Side-chain substitutions in a minibinder for a Georgenia anti-anti-sigma factor

A protein surface that mixes nonpolar and charged groups poses an awkward problem: covering the nonpolar parts is generally favorable, but stripping water from a charge is costly unless a partner takes its place. The site considered here, on an anti-anti-sigma factor from Georgenia, is such a surface, and the binder is a helical miniprotein of 91 residues. All structures and binding effects described here are computed, not measured, and may be mistaken.

The target sequence is: MAAHSQLPQPAAGTVTLHVSPDRVRLILRGELDMLMKTELLDAVHEVVLHDVPVEVDVRDVTFMDSSVLAALSRLIQVSKERPVFISPPPVVRFLLDVTRIGELVDIVGTDGEPLEPSTAEQGSTGLPVREHAPGD

The starting binder sequence is: SDARLYAPVVIEIDEIQEKYYDDDQKAIEKGIELVKKYKEKYGDNKKVMKDIYDIFLELYYKFFMRKHGDEKKTIELVDELRKGLLEILNN

Predicted complex (target, then binder):
């Protein structure tokens, strides 16, 4: 039975943390919203305790909102090195670009190759705001 | 090169939206209060204030659209936020 995208998200996403001596990998999957916030913040706290480079693997994220981005922003604030985001799909790339958080991370592909910064803002996202100050 | 300042902005917006999830008007009121605080801190930097303004509008649009599933209602609520923010930014 295929997923019904017209219903409220019936399944929670997952947050998985893999710790090694030289890095920590935070793996996010599925639909992530405020229901996962406590689990994600606990993972962020654990990442901070290790004081090693962090990779955030987002390749299988199908939905992410500002609550999840806020938790990732906390991770960015406390990381000594730029976190690496692995294979962000359009839904993640859009949020990284709109909030300018993408400028604080390195974005790479599945094999670690650098990827172009997000292009989510190029096409105007339907934001209802008119030009703010033409005489700037 | 100033992007590090925006992580706290995202965090504080989320805290307001979570705390006032069931009260759209209060979420808007508290968002406006937060931008006043940022203007006190960054008001001499018009680029930063414009970036903060854009972030608020985008994240509140996504919040209301996800919560209500109704674009007309979402635009009305975001317009209320926008008016309050413009009043602050225009001094």
């Amino acid at each position: 039975m295929a997923a019904h995208s017209q219903l409220p998200q019936p399944a929670a996403g997952t947050v998985t943390l893999h710790v090694s001596p030289d890095r920590v990998r935070l793996i996010l999957r599925g639909e992530l919203d405020m229901l996962m916030k406590t689990e994600l913040l606990d993972a962020v706290h654990e990442v901070v305790l290790h004081d090693v480079p962090v990779e955030v693997d987002v390749r299988d994220v199908t939905f992410m909102d500002s609550s999840v981005l806020a938790a990732l922003s906390r991770l960015i604030q406390v990381s000594k090195e730029r976190p690496v985001f692995i294979s962000p799909p359009p839904v993640v790339r859009f949020l990284l670009d709109v909030t300018r958080i993408g400028e604080l991370v390195d974005i790479v592909g599945t094999d670690g190759e650098p990827l172009e910064p997000s292009t989510a803002e190029q096409g105007s996202t339907g934001l209802p705001v008119r030009e703010h100050a033409p005489g700037d | 090169s100033d992007a590090r300042l925006y992580a706290p902005v995202v965090i504080e917006i989320d805290e307001i939206q979570e705390k006032y999830y069931d009260d759209d008007q209060k979420a808007i009121e508290k968002g406006i209060e937060l931008v006043k605080k940022y203007k006190e801190k960054y008001g001499d930097n018009k680029k930063v204030m414009k970036d903060i303004y854009d972030i608020f509008l985008e994240l509140y649009y996504k919040f209301f659209m996800r919560k209500h599933g109704d674009e007309k209602k979402t635009i009305e609520l975001v317009d209320e936020l926008r008016k309050g923010l413009l009043e602050i930014l225009n001094n």

Each design makes one substitution in the working design, meaning the best binder so far by prediction, and is compared with it.

The first design carries Y6L in helix 1 of the binder, where Tyr6 rests against the target's Arg100. Predicted binding is stronger, and Leu6 enters the working design. Leucine touches the same arginine. Elsewhere, binder Ala3 also reaches Arg100, binder Asp14 gains hydrogen bonds to target Ser66 and the backbone of Ser67, and binder Val10 loses contact with target Ile101. The smaller side chain may let the helix settle differently, since the contact at position 6 does not itself explain the gain.

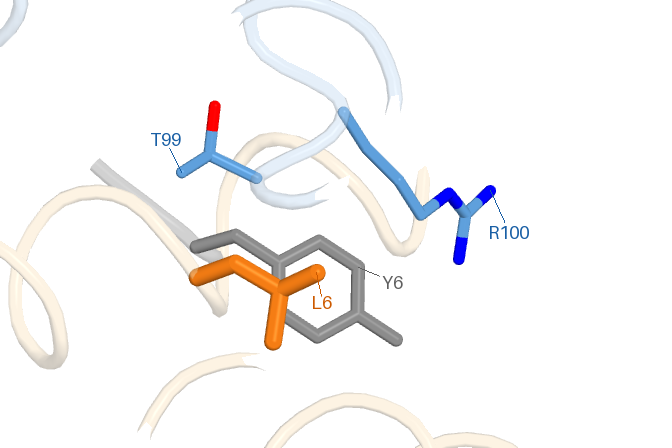
Y6L is shown with the old side chain in gray, the new one in orange, and target Thr99 and Arg100 in blue. In every panel, a dashed line is a polar contact in that particular model; the discussion ignores those that don't recur across predictions.

N90Q lengthens an amide side chain in helix 4, where Asn90 has no lasting contact with the target. Predicted binding is unchanged. Gln90 finds no partner either, and Asn90 stays, because a tie leaves the working design as it is.

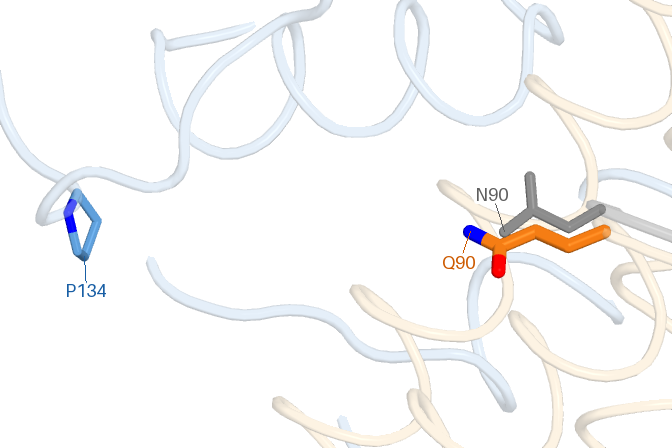
N90Q is shown with target Pro134.

In helix 3, L57I replaces a leucine that only grazes target Leu127. The calculation has no clear preference between the two. Ile57 makes no persistent target contact, which suggests that the glancing one is worth little.

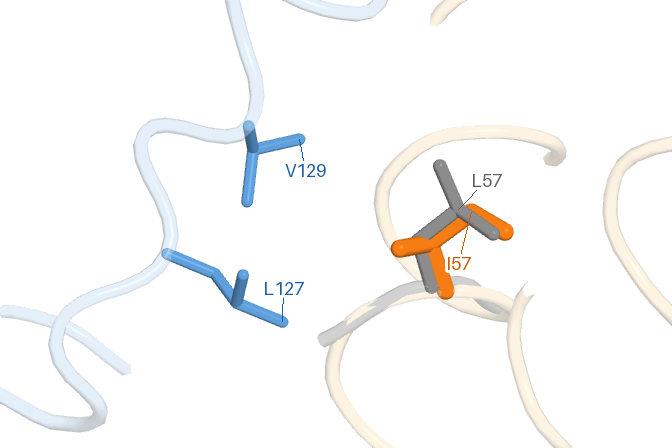
L57I appears with target Leu127 and Val129.

E18S shortens Glu18 of helix 1, which lies against target Lys37 and forms a salt bridge with it. The result is an equally good predicted binder. Ser18 hydrogen-bonds to the same lysine, so one polar interaction may be standing in for another.

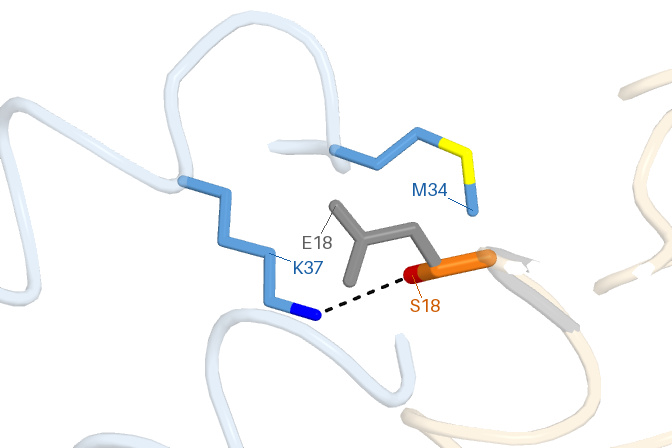
E18S is drawn with target Met34 and Lys37.

D79N removes the negative charge of Asp79, a helix 4 residue with no regular partner on the target. Predicted binding stays about the same. Asn79 is also unengaged, so this charge seems to matter little to the interface.

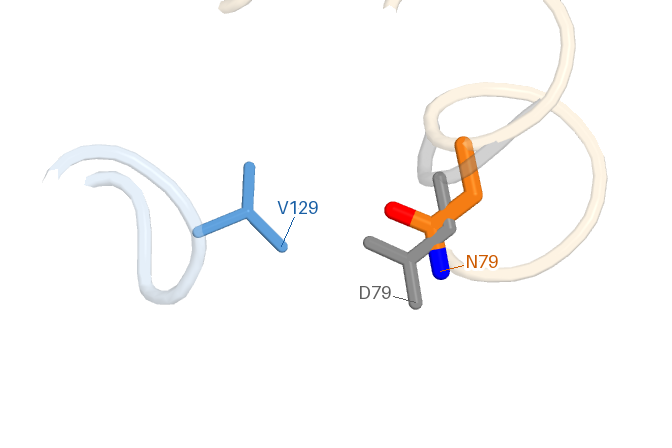
D79N is shown with target Val129.

Also in helix 4, R82I puts a branched hydrocarbon in place of Arg82, which brushes target Leu127. This design is a poorer predicted binder and is set aside. Ile82 has no stable target contact, and the binder shifts its position on the target. Losing so light a touch hardly explains the result, though a long, charged side chain here might help maintain the binding arrangement indirectly.

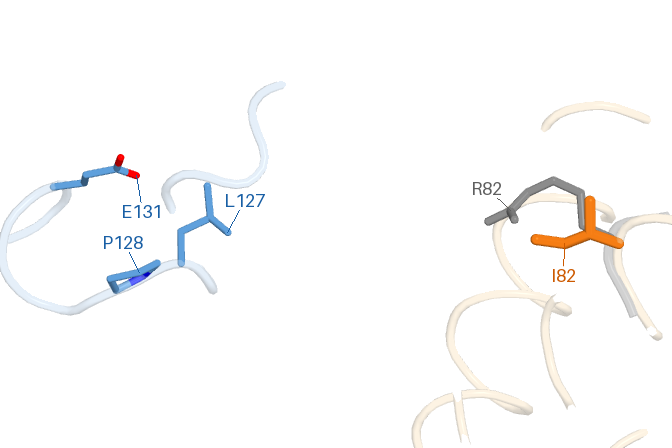
R82I appears with target Leu127, Pro128 and Glu131.

R82K exchanges the same arginine, with its light contact on target Leu127, for lysine. Predicted binding is essentially unaffected, and Arg82 remains. Like isoleucine, Lys82 holds no contact with the target. The difference between them therefore probably lies in the charge or flexibility that lysine shares with arginine.

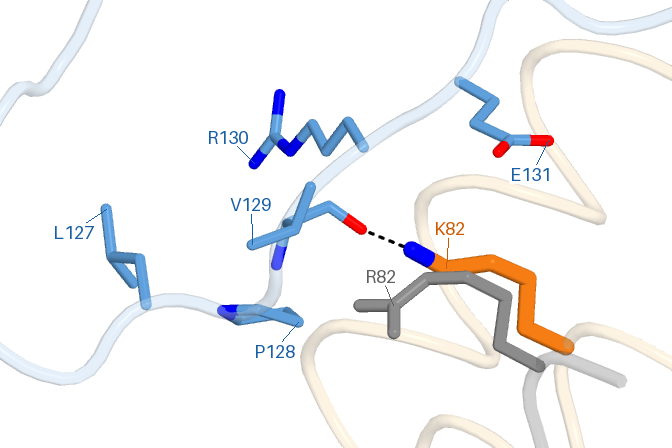
R82K is drawn with the target stretch from Leu127 to Glu131.

N90R places a positive charge where the binder's Asn90 makes no consistent target contact. The calculation treats this as neutral. Even the long arginine stays unpaired, which, together with N90Q, suggests that this position lies outside the interface.

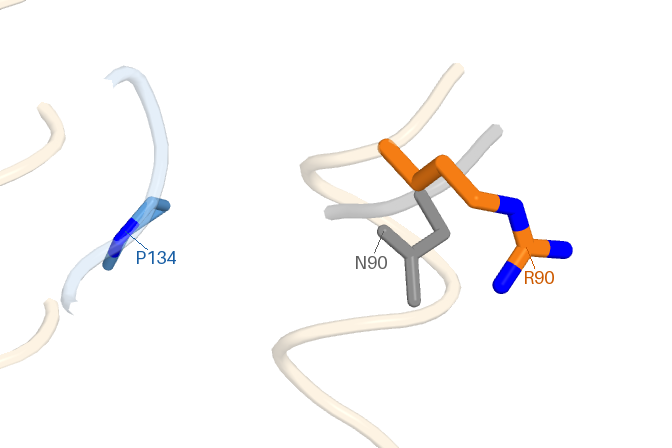
N90R is shown with target Pro134.

E18H puts an imidazole ring in place of the glutamate that pairs with target Lys37. Predicted binding is again unchanged, so the working design keeps Glu18. His18 gives up the salt bridge and leans on target Met34. With three quite different side chains faring alike, the bridge appears replaceable, as ion pairs often are when water competes for both charges.

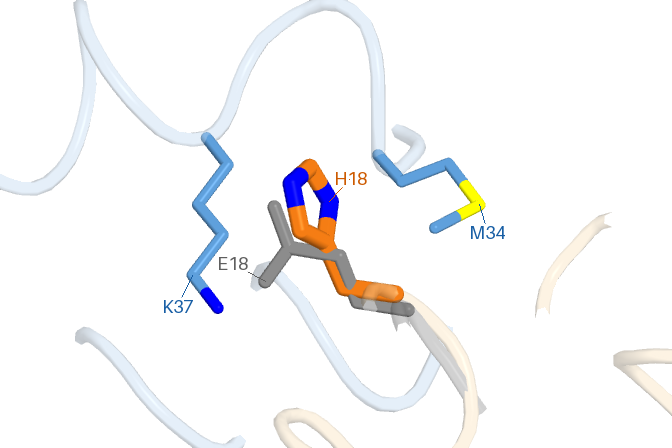
E18H appears with target Met34 and Lys37.

R66V alters helix 3, where the binder's Arg66 forms salt bridges with target Glu31 and Asp33 and lies against target Phe63. Predicted binding is much weaker, and the substitution is dropped. Val66 still touches Phe63 but cannot pair with the acids. In helix 1, binder Asp14 also loses its hydrogen bonds to target Ser66 and Ser67, and binder Glu18 no longer presses against target Lys37. The arginine's salt bridges probably help seat the binder as a whole.

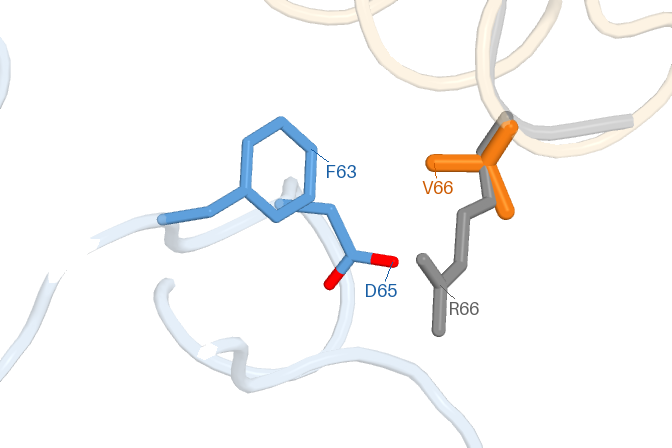
R66V is shown with target Phe63 and Asp65, with the old binder superimposed on the new pose.

One helical turn away, K62I replaces Lys62, which contacts target Leu95. The substitution is predicted to strengthen binding and joins Leu6 in the working design. Ile62 keeps Leu95 and adds target Phe63 and Asp65. A likely reason is that isoleucine fits between the leucine and the aromatic ring without bringing along a charged tip that needs water. Although Asp65 is nearby, the lysine makes no salt bridge with it, so no ion pair is sacrificed.

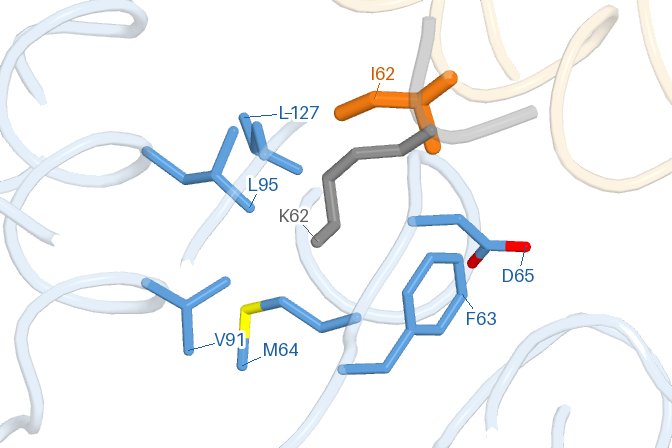
K62I is drawn with target Phe63, Met64, Asp65, Val91, Leu95 and Leu127.

V10I adds one carbon to Val10 of helix 1, which sits against target Leu69, Ala70 and Thr99. This is neither a better nor a poorer predicted binder, and Val10 is retained. Ile10 keeps those neighbors and reaches target Ile101, while binder Ile11 loses touch with target Ser73. The gain and the loss may cancel.

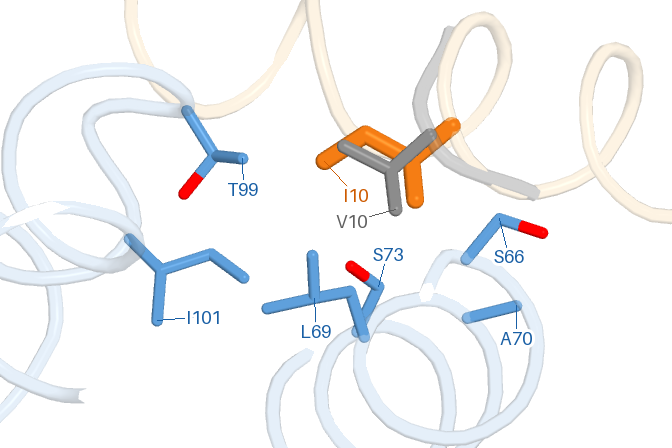
V10I appears with target Ser66, Leu69, Ala70, Ser73, Thr99 and Ile101.

R66E reverses the charge of the binder arginine that bridges to target Glu31 and Asp33 and rests on Phe63. It is strongly disfavored by the calculation, so Arg66 stays. Glu66 touches target Phe63 and Asp65, but its carboxylate sits close to those of Asp33 and Asp65. Binder Asp14 loses its hydrogen bond to target Ser66, and binder Glu18 and Ile62 lose their packing against target Lys37 and Leu95, respectively. Repulsion plausibly contributes, but neutral valine also fares badly, so the common cause is probably the missing arginine and its salt bridges.

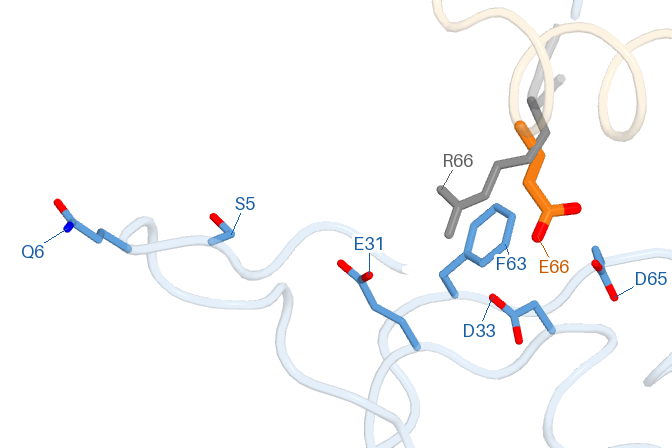
R66E is shown with target residues including Glu31, Asp33, Phe63 and Asp65.

R82K now appears alongside Ile62, in a working design whose Arg82 lies against target His132. Predicted binding holds level, and the arginine is kept. Lys82 has no lasting target contact, again suggesting that what this position touches directly counts for little.

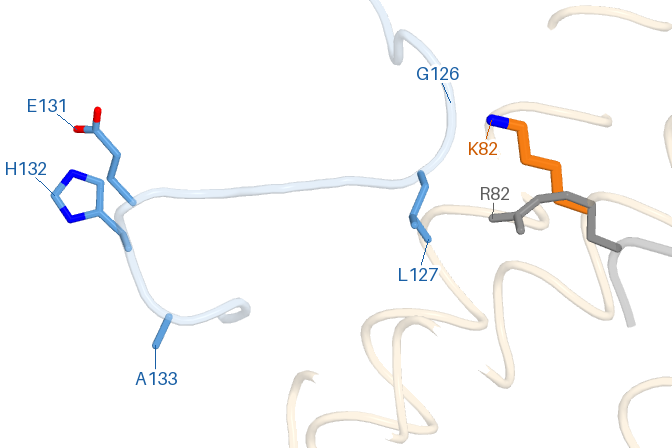
R82K is drawn with target Gly126, Leu127, Glu131, His132 and Ala133.

A7L enlarges Ala7 of helix 1, which touches target Gln77. Predicted binding is improved, and Leu7 is carried forward. The leucine retains Gln77 and extends to target Ser73, Ile76 and Leu104. It probably fills space that a methyl group leaves open, shielding the nonpolar Ile76 and Leu104 from water.

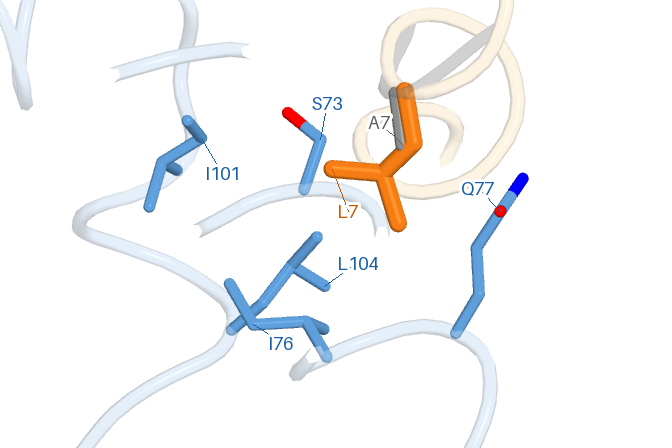
A7L appears with target Ser73, Ile76, Gln77, Ile101 and Leu104.

With Leu7 in place one turn away, V10I again replaces the valine that meets target Leu69, Ala70 and Thr99. The calculation finds no appreciable difference, and Val10 stays. Ile10 once more adds target Ile101, and binder Asp51 gains packing against target Arg100. No contact is lost this time, so the simpler reading of both V10I designs is that valine already covers this patch adequately.

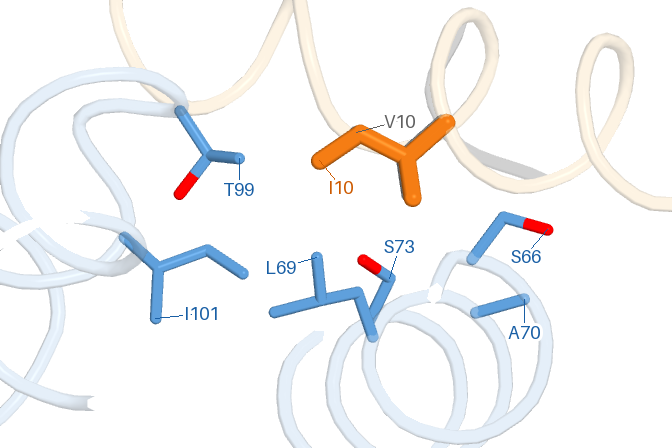
V10I is shown with target Ser66, Leu69, Ala70, Ser73, Thr99 and Ile101.

The best design of the series combines Y6L, A7L and K62I. It is a far better predicted binder than the starting design, and its interface is modelled with confidence.

Its sequence is: SDARLLLPVVIEIDEIQEKYYDDDQKAIEKGIELVKKYKEKYGDNKKVMKDIYDIFLELYYIFFMRKHGDEKKTIELVDELRKGLLEILNN

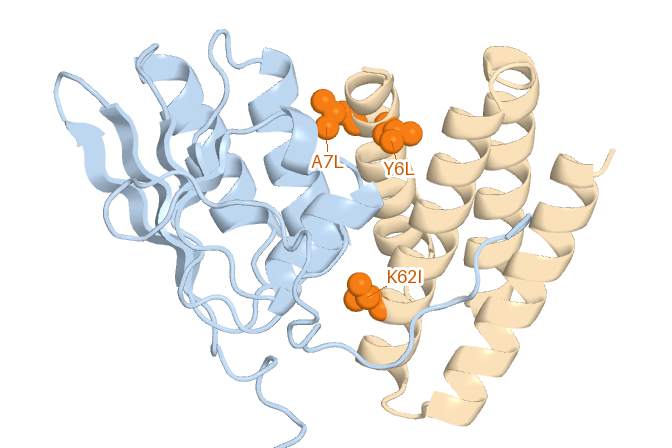
The whole complex is shown with the target in pale blue, the binder in pale orange, and binder Leu6, Leu7 and Ile62 as orange spheres.

Against this target, the predictions favor a binder that presents nonpolar side chains on helices 1 and 3, bordered by matched charges. On helix 1, they prefer leucine to tyrosine at position 6, beside target Arg100, and leucine to alanine at position 7, where it reaches target Ile76 and Leu104. Valine suffices at position 10. Binder Asp14 ties into target Lys37, Ser66 and Ser67, and its hydrogen bonds come and go with several of the predicted gains and losses, although no design tests it directly. On helix 3, the predictions favor isoleucine at position 62, against target Phe63 and Leu95, and above all arginine at position 66, paired with target Glu31 and Asp33.

The changes to avoid, by these calculations, are a small nonpolar or an acidic residue at binder position 66, and isoleucine at position 82, where either arginine or lysine serves. Binder positions 18, 57, 79 and 90 tolerate the substitutions tried without benefiting from them. What the predictions reward is a closer nonpolar fit at positions already facing the target, with the arginine left in place on its acidic patch.